Client: The target is a type II toxin-antitoxin system RelE/ParE family toxin from Gammaproteobacteria: MANYPLRFQSRAEKDLAGLPRKDQIHIIKGITALQNNLFGDIKKLKSTHPEYRLRVGDYRILFEIVDSIIIIHRVGHRREIYR

The starting nanobody, numbered sequentially, is: QVQLVESGGGSVQAGGSLRLSCAASGYIFELSRIAWFRQAPGKGDERVAVIEAINGKTNYADSVKGRFTISQDNAKNTVYLQMNSLKPEDTALYYCASGRVWDGPNEYRNWGQGTQVTVSS

Modelled complex:
């Protein structure tokens, strides 16, 4: 069973810190579950970078995988994360 | 700010047990990676145990496997180190450190002052 290392970009850490406590915990549970063979509600976004999105409730986590490392770019509400 | 306060140190004879506590405040405990380190006289620092609070995953140094157990009480924002079958070689200043679960595995942002453990022959 693969265990993917995790990295946050500085923007993602800032995004997370701005959320209510309960939402931060819920989102991090989803992200750490992603480390176990990419478990989670994942969608590949067409023609975007980063190309993957994880859904946790009303929140979206934008990430990529480079050399088996999960790199978290953004965390935000579904309406705010969409550019 | 994040504060870490250790307690439970003391003197014990070889073969005995102690339980250390690390009380954390000032950050969301569940997002932390919390580790116990020790520094023996004349030696460098050693990470003896680590726990990720969000998922309960643990890891131990070979020197303490089977003898030490790290655990957590999320309601009290506290991490414990149960130390059994203590040896004179376990004599050290024990201190806890915390980082984020998304930091590198050796990256800690906050450090406690430590509690002394002394094991007599």
């Amino acid at each position: 069973m693969a265990n993917y290392p995790l990295r946050f970009q500085s923007r993602a850490e800032k995004d997370l810190a701005g959320l209510p406590r309960k939402d931060q915990i819920h989102i991090i549970k989803g992200i750490t579950a992603l480390q176990n063979n990419l478990f989670g509600d994942i969608k590949k976004l067409k023609s975007t970078h980063p190309e993957y999105r994880l859904r946790v409730g009303d929140y979206r986590i934008l990430f990529e995988i480079v050399d088996s490392i999960i790199i978290i770019h953004r965390v935000g509400h579904r309406r705010e994360i969409y550019r | 700010q994040v504060q870490l306060v250790e307690s439970g140190g003391g003197s014990v004879q070889a073969g005995g047990s102690l339980r250390l506590s690390c009380a954390a405040s000032g950050y969301i405990f569940e997002l932390s990676r919390i580790a116990w380190f020790r520094q023996a006289p004349g030696k460098g620092d050693e990470r003896v145990a680590v726990i990720e609070a969000i998922n309960g995953k643990t890891n131990y140094a070979d020197s303490v496997k089977g003898r030490f157990t790290i655990s957590q009480d999320n309601a009290k924002n506290t991490v414990y180190l149960q130390m059994n079958s203590l040896k004179p070689e376990d004599t050290a200043l024990y201190y806890c450190a915390s980082g984020r679960v998304w930091d590198g595995p050796n990256e800690y942002r906050n450090w406690g002052q430590g509690t002394q453990v002394t094991v007599s022959s």

Consultant: All structures and binding effects here are computed, not measured.

Client: Say whether L31Q with K57R raises binding.

Consultant: It doesn't; predicted binding falls. In CDR1, L31 packs against the target's Q24, I25 and I28. Glutamine hydrogen-bonds to Q24 but gives up I25, possibly a poor trade on a greasy helix. R57 in CDR2 only grazes the target. The start remains the working design.

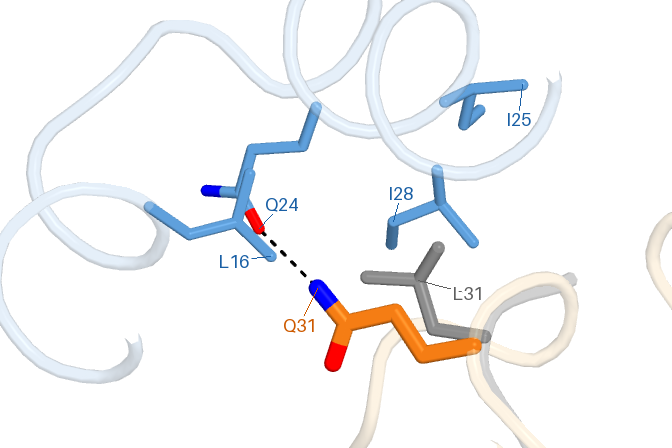
L31Q beside target L16, Q24, I25 and I28, with the old side chain gray, the new orange and target residues blue. Only one of the repeated predictions is pictured each time, with dashes for its possible hydrogen bonds; the text follows the consensus of the predictions, so the two can differ.

Client: Are I28L, L31V and R109Y worth making?

Consultant: Probably not; binding is predicted to fall sharply. The binder's I28 and L31 both cover the target's Q24 and I25, while R109 in CDR3 forms a salt bridge with target E13. Tyrosine lacks that charge, but with no reliable pose, the cause stays uncertain.

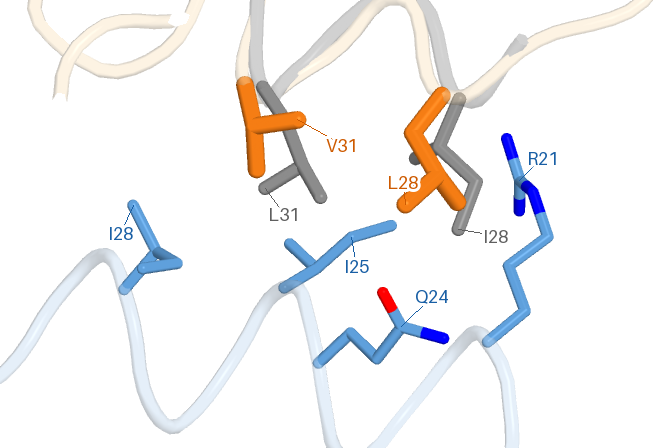
I28L and L31V laid onto the earlier pose, near target R21, Q24, I25 and I28.

Client: Is the E30G, W102I mutant worse than the working design?

Consultant: Yes, far worse in the predictions, with no dependable pose. E30 pairs with the target's R21, and W102 in CDR3 spreads over target L6, F8, E13, L16 and I28. Glycine removes the charge and isoleucine the broad ring; either loss could matter.

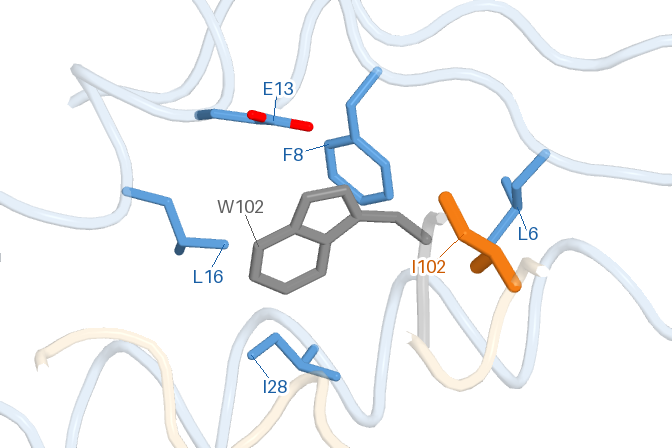
W102I with target L6, F8, E13, L16 and I28.

Client: Will E30S with K57H bind worse?

Consultant: Yes, much worse, as modelled. Serine only brushes the target's R21 and I25, where glutamate had a salt bridge and packing, and the pose shifts. Neither residue at binder position 57 makes steady contact, so I suspect the shortened side chain at 30.

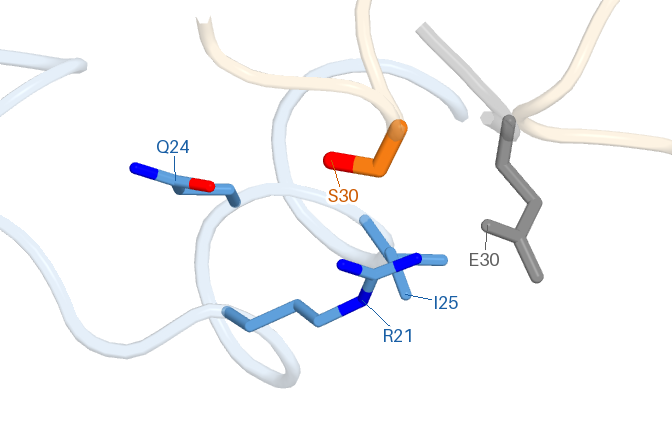
E30S beside target R21, Q24 and I25.

Client: Is L31A with P105A bad news?

Consultant: No, it's good news: predicted binding improves, and this becomes the working design. Alanine gives up leucine's packing and just grazes target I28. The binder shifts, moving its own I28 from the target's R21 and I25 to L16 and A17, and bringing its Y27 against target E13. A small residue at 31 may permit this seating, though P105A, which makes no steady contact, could contribute through CDR3's shape.

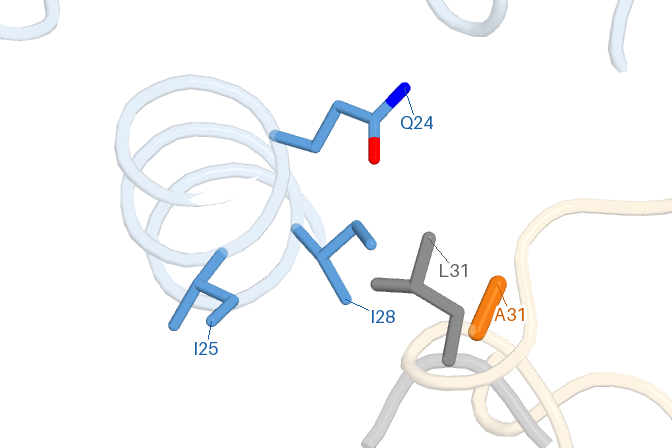
L31A with target Q24, I25 and I28.

Client: Say whether A31W with R109H raises binding.

Consultant: It doesn't; the predicted drop is large. Tryptophan packs against the target's L16, A17 and I28 and hydrogen-bonds to Q24. But binder Y27, I28 and N74 lose their contacts with target E13, L16 and R21, respectively, suggesting that the ring crowds its neighbours out. Histidine also loses R109's light touch on E13.

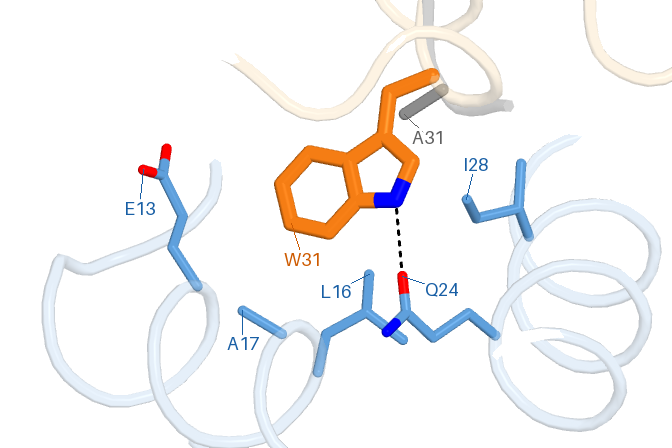
A31W among target E13, L16, A17, Q24 and I28.

Client: What about Y27K, I28V and I54R: worth it?

Consultant: Probably not; much weaker binding is expected, and no convincing pose emerges. I54 in CDR2 rests on the target's I25, I28 and K29, so arginine would put positive charge on hydrophobic surface beside a lysine. That may hurt, but both CDR1 mutations also alter contact residues.

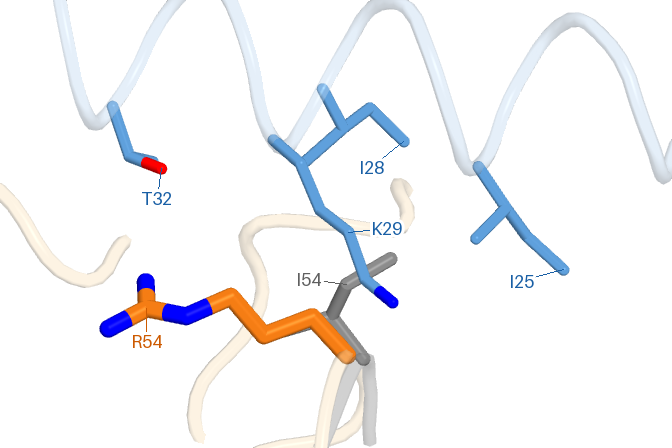
I54R laid onto the earlier pose, near target I25, I28, K29 and T32.

Client: Is the I28L, I54L, V101T mutant worse?

Consultant: Yes, it is predicted to be worse. L28 keeps the target's L16 and A17 while swapping Q24 for E13, and L54 keeps isoleucine's partners. In CDR3, the more polar threonine loosens valine's packing on target T32. That may be the cost, though the leucines' shapes could also matter.

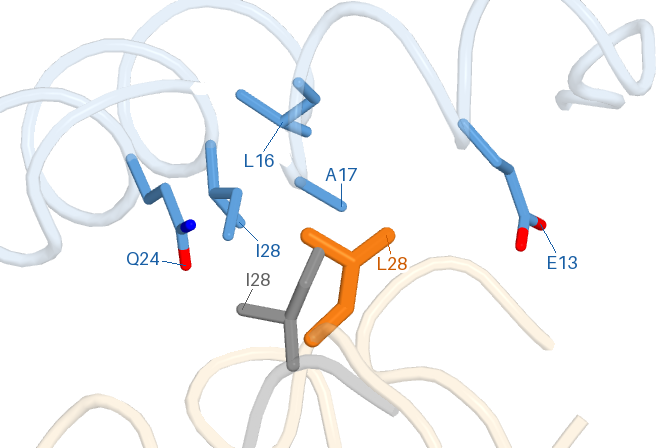
I28L with target E13, L16, A17, Q24 and I28.

Client: Will Y27R with V101E bind worse?

Consultant: Yes, far worse by prediction. The mutant replaces the ring lying on target E13 and the valine lying on target T32 with charged side chains. Arginine might seem to suit E13, but no trustworthy pose supports that pairing here.

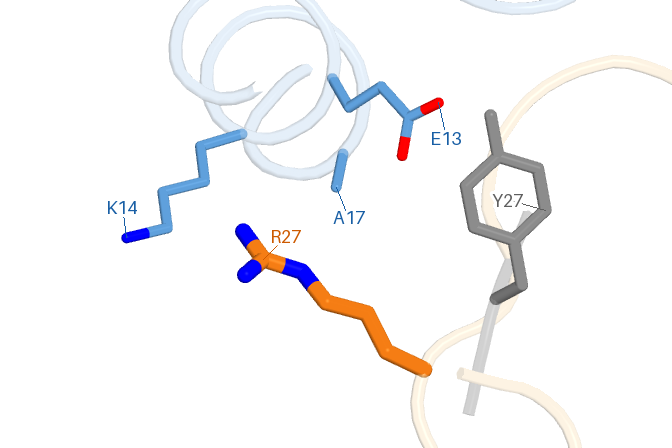
Y27R laid onto the earlier pose, near target E13, K14 and A17.

Client: Are I28H, A31I and R109T bad news?

Consultant: Yes, computed binding drops steeply and the pose is unresolved. Histidine brings polarity to the target's L16 and A17, isoleucine restores bulk at binder position 31, and threonine removes a charge near target E13. Their effects can't be separated.

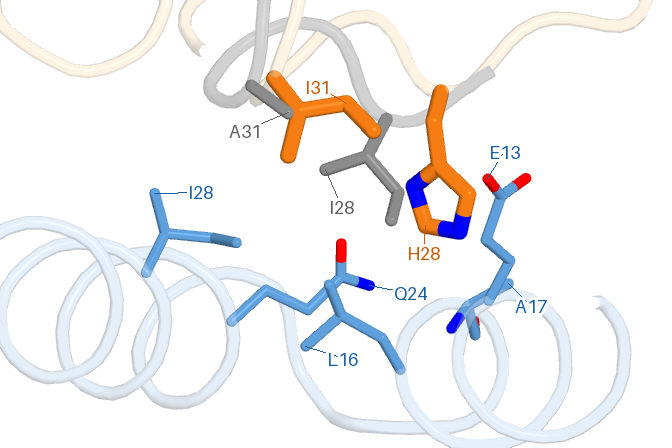
I28H and A31I with target E13, L16, A17, Q24 and I28.

Client: Say whether I28W, E30Q and V101T raise binding.

Consultant: They don't; they lower it greatly in the model. W28 still reaches the target's L16 and A17, but Q30 loses R21 and I25, and T101 leaves T32. The pose shifts and binder Y27 slips off target E13, perhaps because tryptophan needs too much room.

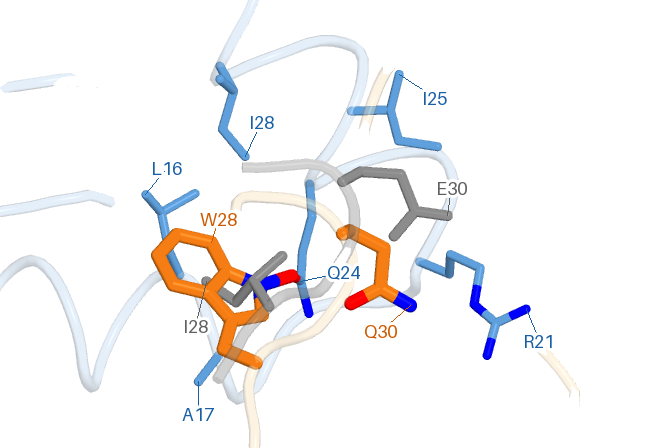
I28W and E30Q with target L16, A17, R21, Q24, I25 and I28.

Client: Are I28V, E30M and A53I worth making?

Consultant: Probably, yes. A gain is predicted, making this the working design. Valine keeps the target's L16 and A17 while dropping Q24. Methionine gives up the salt bridge yet still packs on target R21 and I25, so a long nonpolar chain seems to serve there. I53 makes no steady contact and Y27 loses target E13, so the contacts don't readily explain the gain.

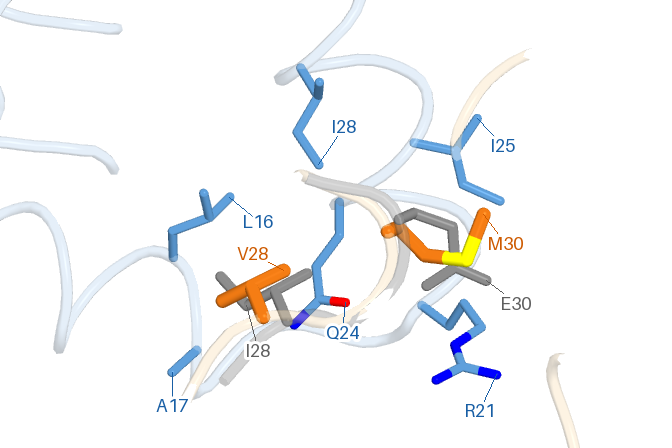
I28V and E30M with target L16, A17, R21, Q24, I25 and I28.

Client: Is the M30D, I54G, W102Y mutant worse?

Consultant: Yes, the prediction is far worse, without a reliable pose. M30 and I54 both cover target I25, and W102 covers target L6, F8 and I28. All the replacements are smaller, plausibly stripping away too much hydrophobic contact at once.

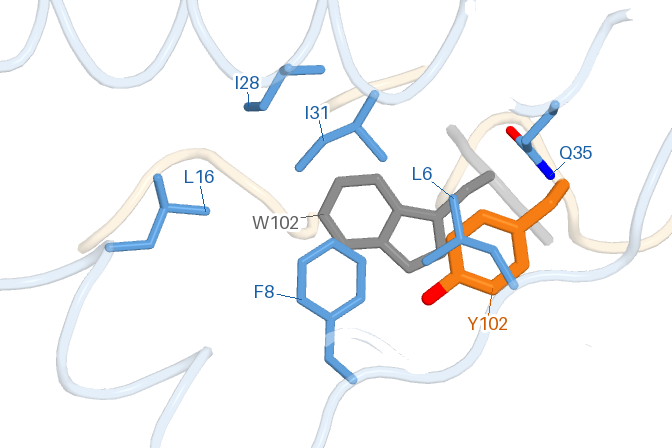
W102Y with target L6, F8, L16, I28, I31 and Q35.

Client: Will M30E, W102P and G104P bind worse?

Consultant: Yes, much weaker binding is expected, and the binder finds no clear placement. Proline removes W102's ring and could disturb its backbone hydrogen bond to target Q35. Another proline at 104 may constrain CDR3 further, while glutamate replaces methionine's nonpolar tip.

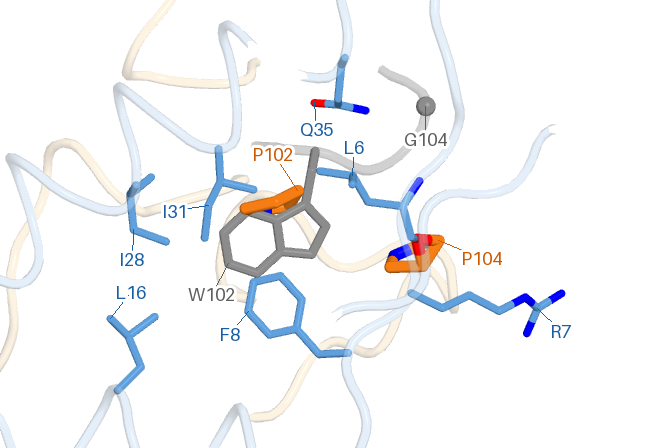
W102P and G104P near target L6, F8, L16, I28 and Q35.

Client: Is S32L with I54V bad news?

Consultant: No, predicted binding rises, and this becomes the working design. Valine keeps the target's I25, I28 and K29, and neither residue at binder position 32 makes steady contact. Elsewhere, target E13 gains packing and a hydrogen bond from Y27, plus a salt bridge from binder R100. The benefit may therefore come indirectly, from how the loops settle.

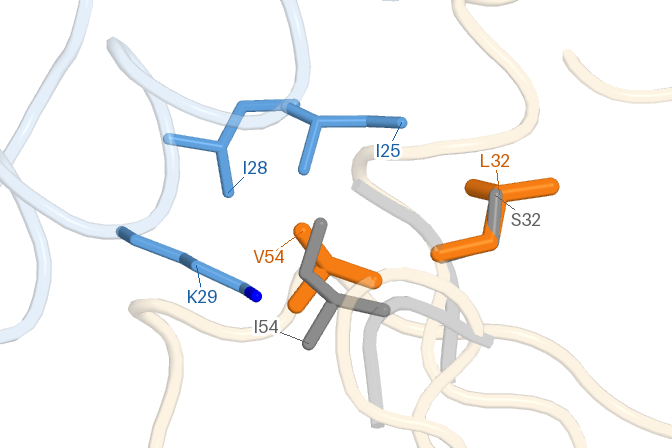
I54V and S32L with target I25, I28 and K29.

Client: Say whether M30E, A31L and L32S raise binding.

Consultant: They don't; restoring these starting residues brings a large predicted loss. E30 regains its salt bridge to target R21, and L31 packs on target Q24 and I28. But the pose shifts, taking binder V28 off target L16 and Y27 off target E13. Bulk at 31 again seems to oppose the favored seating.

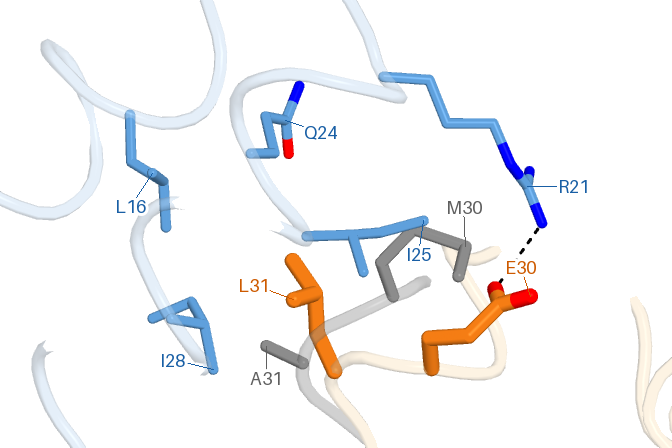
M30E and A31L with target L16, R21, Q24, I25 and I28.

Client: Are Y27D, V28S and F29L worth it?

Consultant: Probably not; binding is predicted to fall a long way. Aspartate loses tyrosine's hold on target E13, whose charge it shares, and touches A17 instead. Serine merely skims the target's L16 and A17, and leucine loses F29's faint contact with target R21. CDR1's grip appears to loosen throughout.

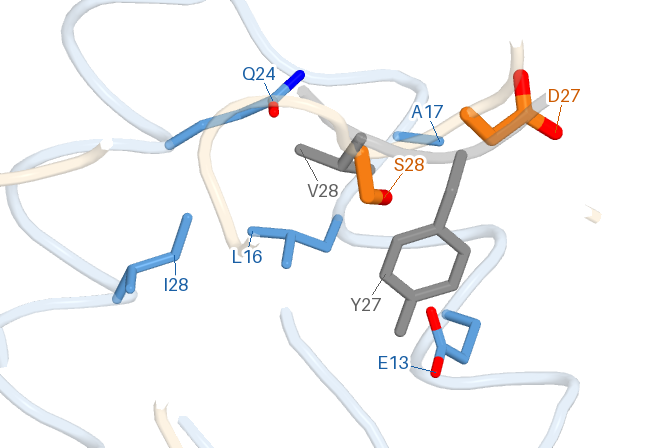
V28S and Y27D with target E13, L16, A17, Q24 and I28.

Client: Is the Y27R, R100D mutant worse?

Consultant: Yes, worse in the model. R27 forms a salt bridge with target E13, but Y27's packing and hydrogen bond go, as does R100's salt bridge. Relocating the positive charge apparently doesn't make up for them.

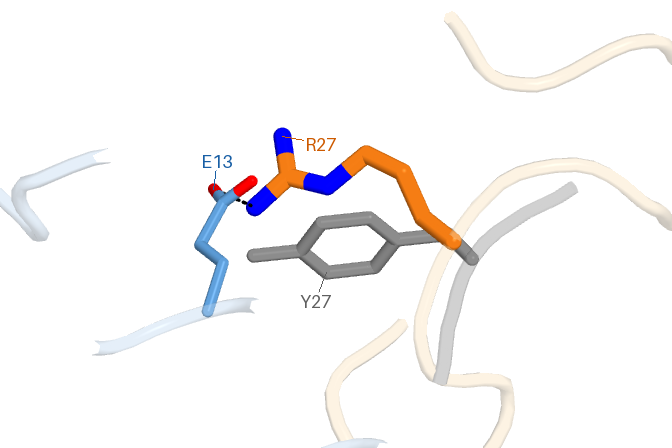
Y27R beside target E13.

Client: Which design is best overall?

Consultant: The one carrying I28V, E30M, L31A, S32L, A53I, I54V and P105A. It is predicted to bind far better than the start, with a confidently modelled interface: QVQLVESGGGSVQAGGSLRLSCAASGYVFMALRIAWFRQAPGKGDERVAVIEIVNGKTNYADSVKGRFTISQDNAKNTVYLQMNSLKPEDTALYYCASGRVWDGANEYRNWGQGTQVTVSS

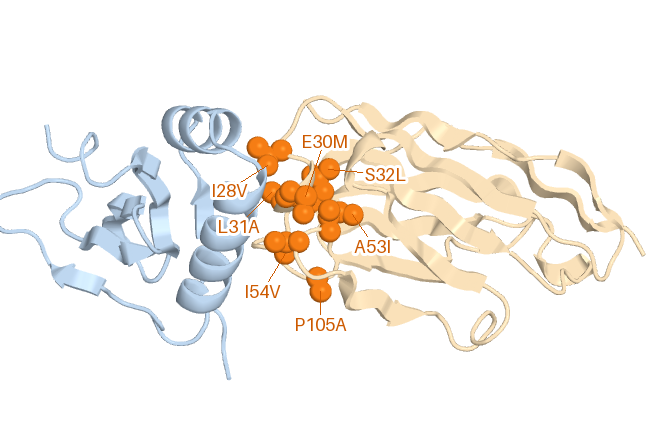
The final complex, with the target pale blue, the binder pale orange and side chains that differ from the start as orange spheres.

Client: What does this target want from a binder?

Consultant: The predictions favor compact nonpolar side chains against its helices: binder V28 on target L16 and A17, A31 on I28, V54 on I25, I28 and K29, and V101 on T32. They favor a long side chain at binder position 30, such as methionine, across target R21 and I25, and W102's broad ring on target L6, F8 and I28. Polar contacts complete the site, with binder Y27 and R100 holding target E13, and framework N74 and N77 hydrogen-bonding to target R21.

They disfavor bulk at binder position 31, short side chains at 30, charge at 27, polar residues at 28, 54 or 101, and replacing W102. Because the mutations always come in groups, these preferences are inferences. A new salt bridge or hydrogen bond is no assurance of a predicted gain when packing is lost around it.